# Side-chain replacements in a nanobody directed at a DUF982 protein

The target was a DUF982 domain-containing protein from Rhizobiaceae.

Target sequence: MSLNISDEFPAVRLLFGGAQRYKLVQTVADAAVVLVEDWPCDDGEEYINALVVCLSAYQHAVPARAAREALIRAADEVRIPHLSIVR

Starting nanobody, numbered sequentially along the chain: QVQLVESGGGLVRPGGSLRLSCAASGSTFILNIMGWYRQAPGKQRELVARILIPNLAYYADSVKGRFTISRDNAKNAVYLQMNSLKPEDTAVYYCNAYDKVSSIDGYWGQGTQVTVSS

The two are predicted to dock like this:
Amino acid sequence: MSLNISDEFPAVRLLFGGAQRYKLVQTVADAAVVLVEDWPCDDGEEYINALVVCLSAYQHAVPARAAREALIRAADEVRIPHLSIVR
Amino acid sequence: QVQLVESGGGLVRPGGSLRLSCAASGSTFILNIMGWYRQAPGKQRELVARILIPNLAYYADSVKGRFTISRDNAKNAVYLQMNSLKPEDTAVYYCNAYDKVSSIDGYWGQGTQVTVSS
Repeated sequence: MSLNISDEFPAVRLLFGGAQRYKLVQTVADAAVVLVEDWPCDDGEEYINALVVCLSAYQHAVPARAAREALIRAADEVRIPHLSIVR
Repeated sequence: QVQLVESGGGLVRPGGSLRLSCAASGSTFILNIMGWYRQAPGKQRELVARILIPNLAYYADSVKGRFTISRDNAKNAVYLQMNSLKPEDTAVYYCNAYDKVSSIDGYWGQGTQVTVSS
């Protein structure tokens, strides 16, 4: 039985370079790209967890929102500021 | 239990190419984030490349444009194509993977030596 889970989640803005630029993350794919291409570490506990959760969500084994929550924890671990739309 | 076995290392002249392979055994259908680290004498182990899904991979700045990581999920295998090799690429190369069970410790191979020398 496969899970029928949407890839979209409430948007998160990540503020890189001392807020000189930001990335808007709205999907599991967006989260995966930012973790792979823009992340300042390669071995943090929350970072590794976020990669694992993103892969699981990409395969619809967990809800897309789990990837969002894992991304936020990884951002907090490395002190990347973020803005979330509450709702 | 997951076991990672590397192959393809060896001695090569500068400018040459090597292809490293890593096969995972003992895994069920647990998806692993797979990658390659390397450790040169007197240096800390560093991430060389990591692949999450097809066409989404990280590369260290020192290897971008020269190395390509790929994976075959049916075989639970990961590969590193290394072109335009330089003496500073000399190191032991370790296959690495993660899943929910491994946590931050991960799964690690025993390593394969790559030596780039004239």

All structures, and all judgements of how a replacement affected binding, came from computation rather than measurement.

## 1. Leu52 to Ile and Ile104 to Leu

Replacing the nanobody's Leu52 with Ile and Ile104 with Leu strengthened the modelled interaction, and this variant became the working design. In CDR2, Ile52 kept the leucine's contacts with target Val36 and Leu51 but lost Ala32. In CDR3, Leu104 lay against target Glu45, as isoleucine had. Nearby, binder Ile33 and Ile53 gained contact with target Leu55, and binder Pro54 with target Tyr58. Better hydrophobic packing may explain the gain, although this variant could not apportion it between the replacements.

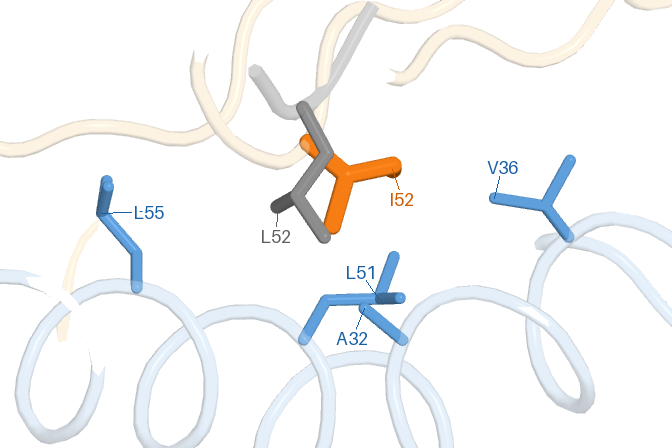
Leu52 to Ile, with the old side chain in gray, the new one in orange and target Ala32, Val36, Leu51 and Leu55 in blue. Only one of the repeated predictions is pictured each time, with dashes for its possible hydrogen bonds; the text counts only contacts that most of the models share.

## 2. Ile53 to Tyr and Tyr58 to Trp

Changing Ile53 to Tyr and Tyr58 to Trp, both in CDR2, was predicted to be severely damaging, and no reliable binding arrangement emerged. Ile53 had rested against target Ala32, Leu55 and Tyr58, while the binder's own Tyr58 had met target Val36. Larger rings may not have fitted against these helical residues, but either replacement could have been responsible.

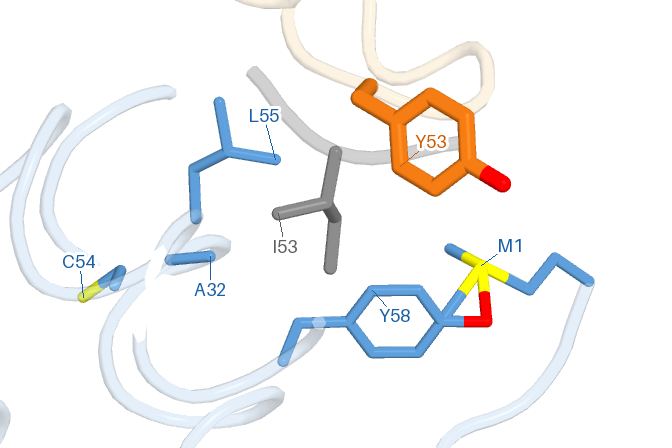
Ile53 to Tyr, shown with target Ala32, Cys54, Leu55 and Tyr58.

## 3. Leu56 to Glu and Tyr58 to Glu

With binder Leu56 and Tyr58 both changed to Glu, the modelled interaction became much weaker and the nanobody's position uncertain. Leu56 had covered target Ala32, Val33 and Val36, with its CDR2 neighbour Tyr58 also reaching Val36. Carboxylates are costly to remove from water, and these nonpolar side chains offered no compensating hydrogen bonds, which probably disfavoured the pair.

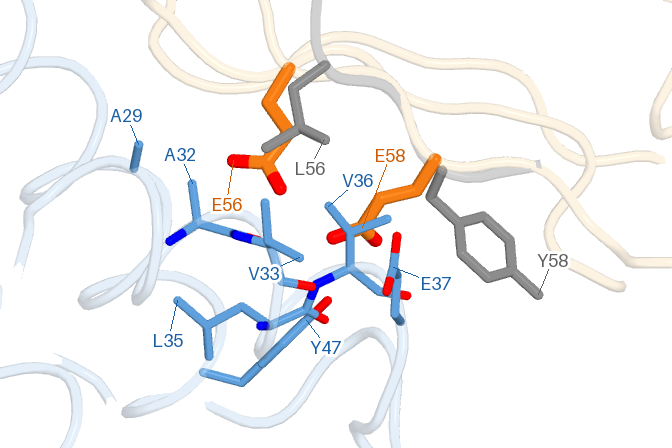
Leu56 to Glu and Tyr58 to Glu, laid onto the earlier design's pose beside target Ala32, Val33, Val36 and Glu37.

## 4. Ile52 to Leu

Returning binder Ile52 to Leu was predicted to be tolerated, with essentially no change, and the working design kept Ile. Leucine regained target Ala32 alongside Val36 and Leu51, and binder Asn32 met target Leu55. In exchange, binder Arg50, Ile53 and Pro54 lost contact with target Leu51, Leu55 and Tyr58, respectively. Either isomer therefore appeared to suit this hydrophobic site. The result hinted that Leu104 had contributed to the earlier gain, though its unchanged contact did not show how.

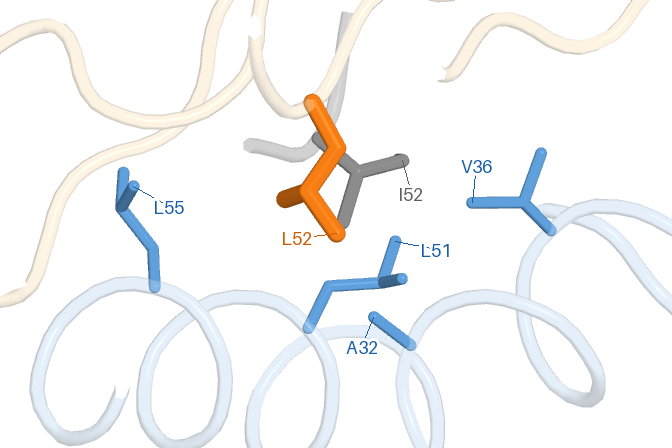
Ile52 to Leu among target Ala32, Val36, Leu51 and Leu55.

## 5. Arg50 to Met

The replacement of Arg50 with Met in CDR2 greatly weakened the modelled interaction, leaving no dependable placement on the target. Arginine had formed a hydrogen bond to the backbone of Asp42, in a target loop, and had lain against the helical Leu51. Methionine offers a long nonpolar chain but cannot donate a side-chain hydrogen bond, suggesting that packing alone was insufficient.

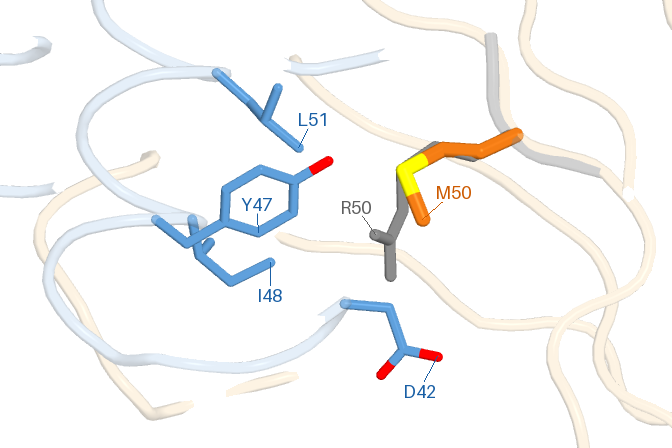
Arg50 to Met, laid onto the earlier design's pose near target Asp42, Tyr47, Ile48 and Leu51.

## 6. Ile53 to Arg

Binder Ile53 to Arg was predicted to be highly damaging, and the complex could not be modelled with confidence. A long, charged side chain had replaced a compact one among target Ala32, Leu55 and Tyr58. As this replacement was made alone, it gave more direct evidence than the earlier tyrosine variant that the site preferred a modest aliphatic residue.

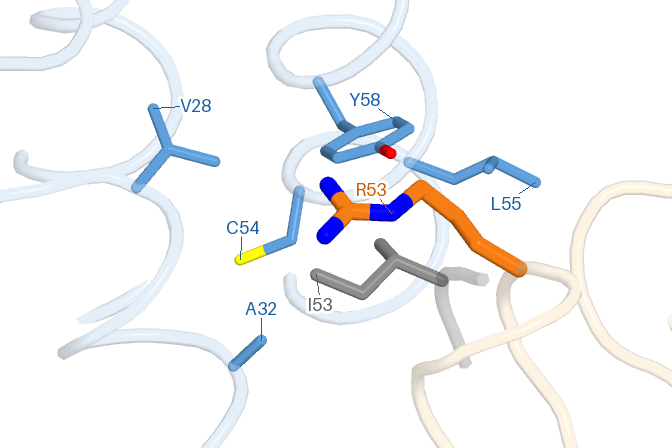
Ile53 to Arg, laid onto the earlier design's pose with target Val28, Ala32, Leu55 and Tyr58.

## 7. Ile52 to Tyr

When binder Ile52 became Tyr, the modelled interaction weakened sharply and no convincing complex was obtained. The space beside target Val36 and Leu51 had accepted both isoleucine and leucine. A rigid ring with a polar hydroxyl was probably too large for it, or poorly matched to its nonpolar surface.

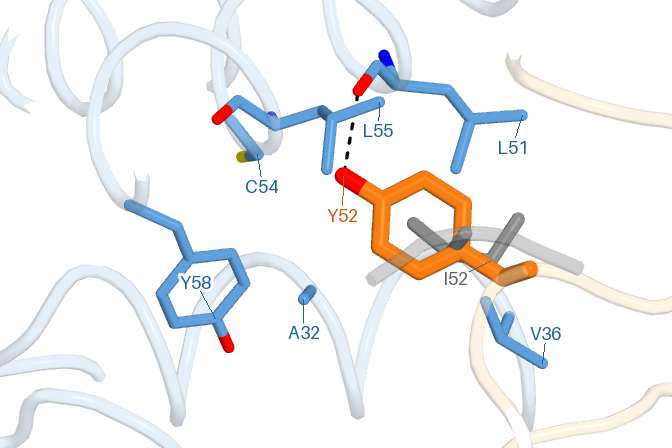
Ile52 to Tyr, shown with target Ala32, Val36, Leu51 and Leu55.

## 8. Arg50 to Lys

Exchanging binder Arg50 for Lys was predicted to be very damaging, with the docking left unresolved. Lysine preserved the positive charge, so charge alone did not appear to account for arginine's role. The greater reach and flat guanidinium group of arginine may have been needed to bond to the target's Asp42 backbone while staying against Leu51.

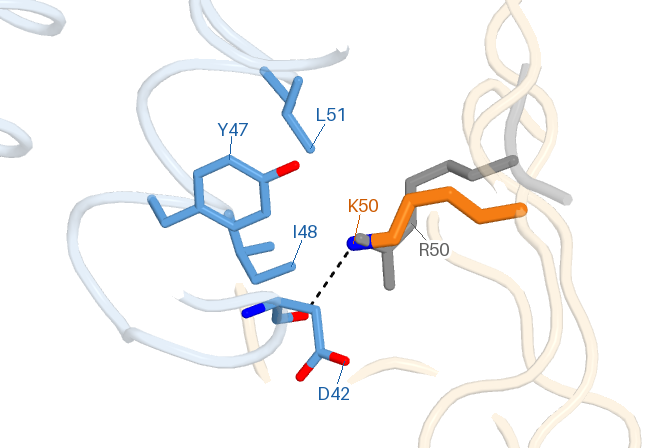
Arg50 to Lys near target Asp42, Tyr47, Ile48 and Leu51.

## 9. Ala57 to Ile

Changing Ala57 to Ile in CDR2 made the modelled interaction weaker. Both side chains only grazed target Val36, so the added bulk bought little direct contact. Elsewhere, binder Tyr37 gained a hydrogen bond and packing with target Asp42, and binder Ile52 reached target Leu55. However, binder Ile33, Arg50 and Ile52 drew away from target Val52, Leu51 and Val36, respectively. These hydrophobic losses may have outweighed the gains, and the working design kept alanine.

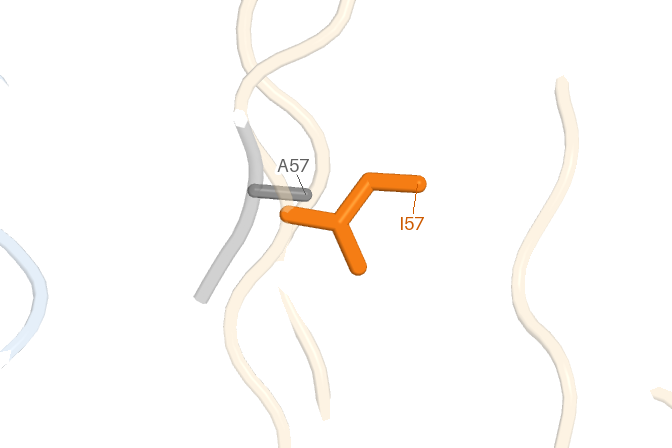
Ala57 to Ile, with no target residue close enough to be drawn.

## 10. Pro54 to Val

Pro54 to Val, also in CDR2, produced a much weaker modelled interaction. Proline had sat against the ring of target Tyr58, whereas valine made no consistent contact. Binder Arg50 also lost target Leu51, and binder Ile53 lost target Leu55, although binder Asn32 gained it. Since proline restricts the backbone, it may have held the loop in shape as well as supplying a contact.

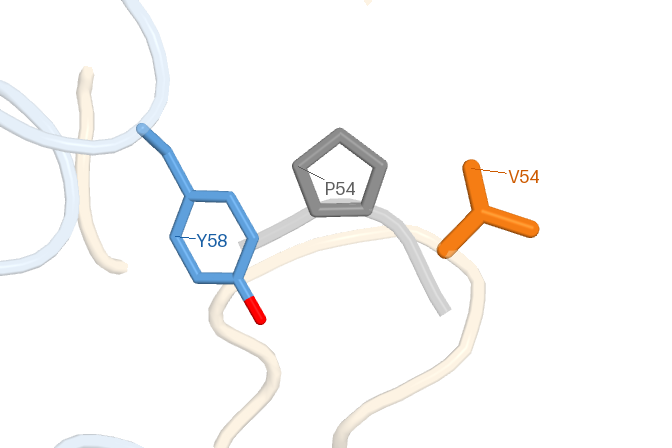
Pro54 to Val beside target Tyr58.

## 11. Arg50 to Trp

Binder Arg50 to Trp was predicted to be strongly damaging and yielded no trustworthy binding geometry. Tryptophan can donate a hydrogen bond, but from a broad, rigid ring system. It presumably could not reproduce arginine's span between target Leu51 and the Asp42 backbone.

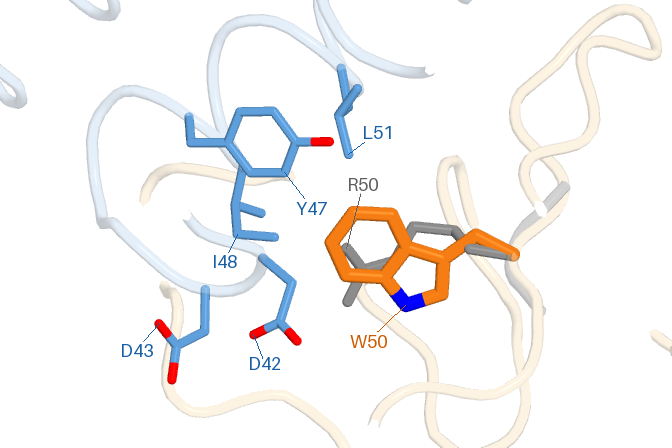
Arg50 to Trp, laid onto the earlier design's pose near target Asp42, Asp43, Tyr47, Ile48 and Leu51.

## 12. Leu56 to Gly and Tyr98 to His

The modelled interaction weakened greatly when binder Leu56 became Gly and Tyr98 became His, and the nanobody's orientation was left in doubt. Glycine removed the side chain that had covered target Ala32, Val33 and Val36. In CDR3, histidine put a smaller, more polar ring where tyrosine had met target Ile48. Both plausibly reduced hydrophobic burial, but their effects could not be separated.

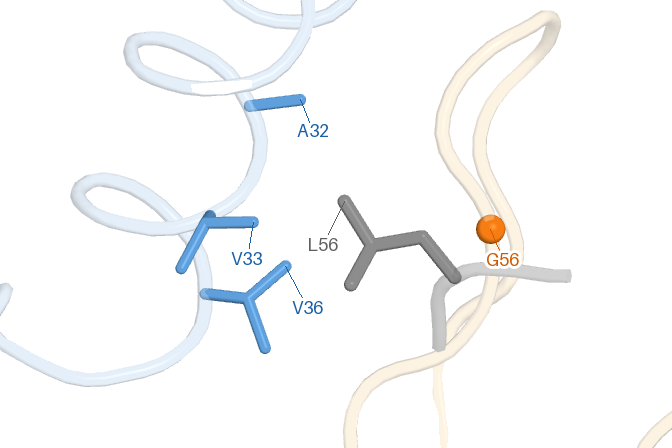
Leu56 to Gly, laid onto the earlier design's pose opposite target Ala32, Val33 and Val36.

## 13. Ile30 to Thr

Replacing Ile30 with Thr in CDR1 was predicted to be highly advantageous, and this variant became the working design. Isoleucine had made no lasting contact with the target, and threonine only brushed target Leu55 and Gln59. Binder Leu31, however, gained target Ala61, and binder Ile53 gained target Ala29. A smaller, more polar residue at the rim may have let both loops settle more closely, although threonine's own contacts did not explain so large an effect.

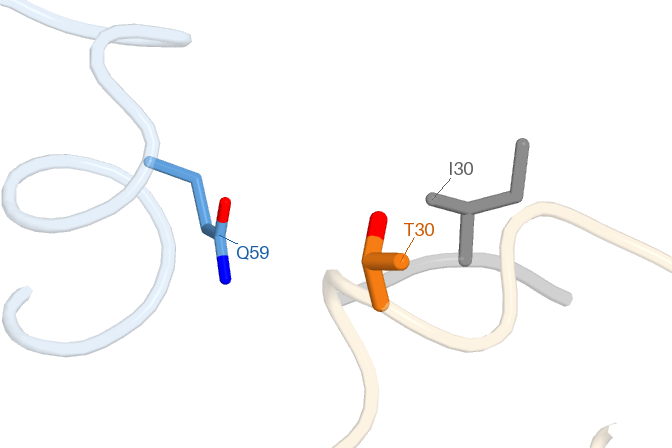
Ile30 to Thr near target Gln59, with the old binder laid onto the new pose.

## 14. Asn32 to Tyr and Arg50 to Tyr

Changing binder Asn32 and Arg50 to Tyr left the modelled interaction far weaker. In CDR1, Tyr32 only skimmed target Leu55, as asparagine had. Tyr50 retained target Leu51 but hydrogen-bonded to target Tyr47 in place of the Asp42 backbone. Binder Tyr58 now bonded to and lay against Asp42, and binder Ile52 reached target Leu55. Meanwhile, binder Leu31, Ile33 and Ile53 lost target Ala61, Leu55 and Ala29, respectively. The new hydrogen bonds apparently did not compensate, a result consistent with the other replacements of Arg50, though Tyr32 may have contributed.

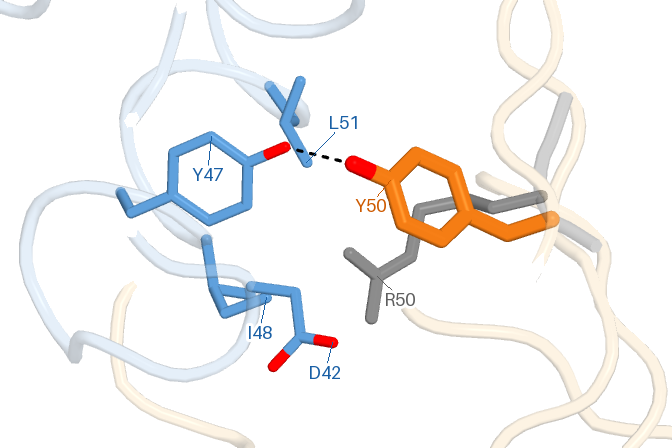
Arg50 to Tyr, shown with target Asp42, Tyr47, Ile48 and Leu51.

## 15. Arg50 to Ile and Tyr98 to Glu

Binder Arg50 to Ile, combined with Tyr98 to Glu, was predicted to be severely damaging, and no credible complex was found. Isoleucine could not supply arginine's hydrogen bond to the target's Asp42 backbone, and glutamate put a charge where an aromatic ring had met target Ile48. Given the earlier results, losing arginine might have sufficed, so the variant said little about position 98.

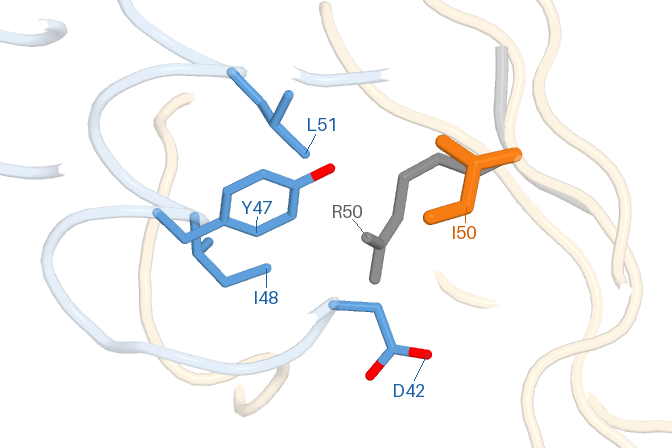
Arg50 to Ile, laid onto the earlier design's pose near target Asp42, Tyr47, Ile48 and Leu51.

## 16. Leu31 to Ile and Ile52 to Leu

Swapping binder Leu31 for Ile and Ile52 for Leu weakened the modelled interaction substantially. Leu31, in CDR1, had reached target Gln59 and Ala61, but isoleucine held no stable contact. Leu52 again added target Ala32 to Val36 and Leu51. Binder Tyr37 gained a hydrogen bond to the target's Asp42 backbone, while binder Ile33, Arg50 and Ile53 lost target Leu55, Leu51 and Ala29, respectively. Because Leu52 had been tolerated before, the altered branching at position 31 was the likelier cause, though it was not tested alone.

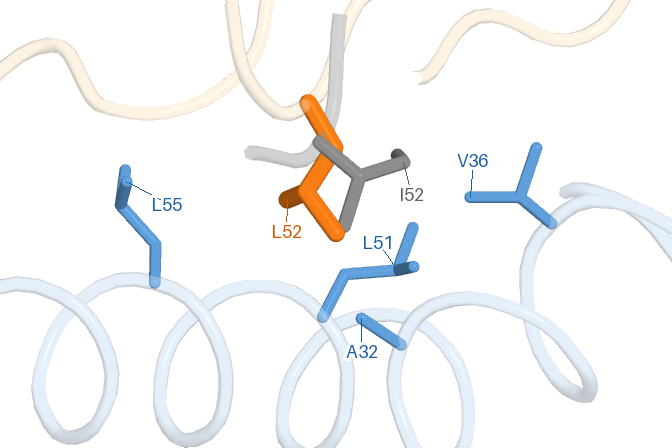
Ile52 to Leu beside target Ala32, Val36, Leu51 and Leu55.

## The final design and the target's preferences

The best design was the variant from section 13, which carried Ile30 to Thr, Leu52 to Ile and Ile104 to Leu. Its interface was modelled with confidence, and its predicted binding was far stronger than that of the starting nanobody.

Final sequence: QVQLVESGGGLVRPGGSLRLSCAASGSTFTLNIMGWYRQAPGKQRELVARIIIPNLAYYADSVKGRFTISRDNAKNAVYLQMNSLKPEDTAVYYCNAYDKVSSLDGYWGQGTQVTVSS

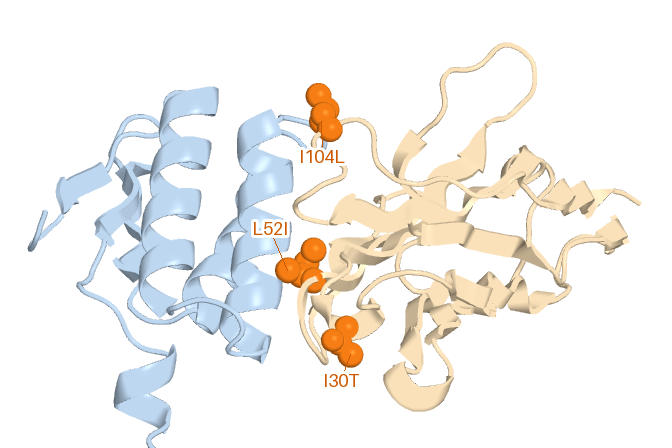
The whole final complex, with the target in pale blue, the binder in pale orange and the side chains that differ from the start as orange spheres.

The predictions favoured close, mostly aliphatic packing against the target's helices, with CDR2 at the centre. Binder position 52 suited Ile or Leu against target Val36 and Leu51. Ile53 spanned target Ala29, Ala32, Leu55 and Tyr58, Pro54 met that same tyrosine, and Leu56 covered target Ala32, Val33 and Val36. The key polar contact came from binder Arg50 to the target's Asp42 backbone, and no variant lacking this arginine fared well.

Around this centre, the models favoured a small, polar Thr at binder position 30 and, less certainly, Leu31 against target Gln59 and Ala61. Binder Tyr98 lay on target Ile48 and Leu104 on target Glu45, though neither was varied alone. Binder Ile33, on target Leu51, Val52 and Leu55, and framework Leu47, on target Asp42, were never replaced.

The predictions argued against an aromatic ring at position 52, a long charged residue at 53, added bulk at 57 and the loss of Pro54 or Arg50. Paired replacements also cautioned against stripping or charging positions 56 and 98, or placing Trp or Glu at binder position 58. New hydrogen bonds did not rescue the variants that gave up hydrophobic packing.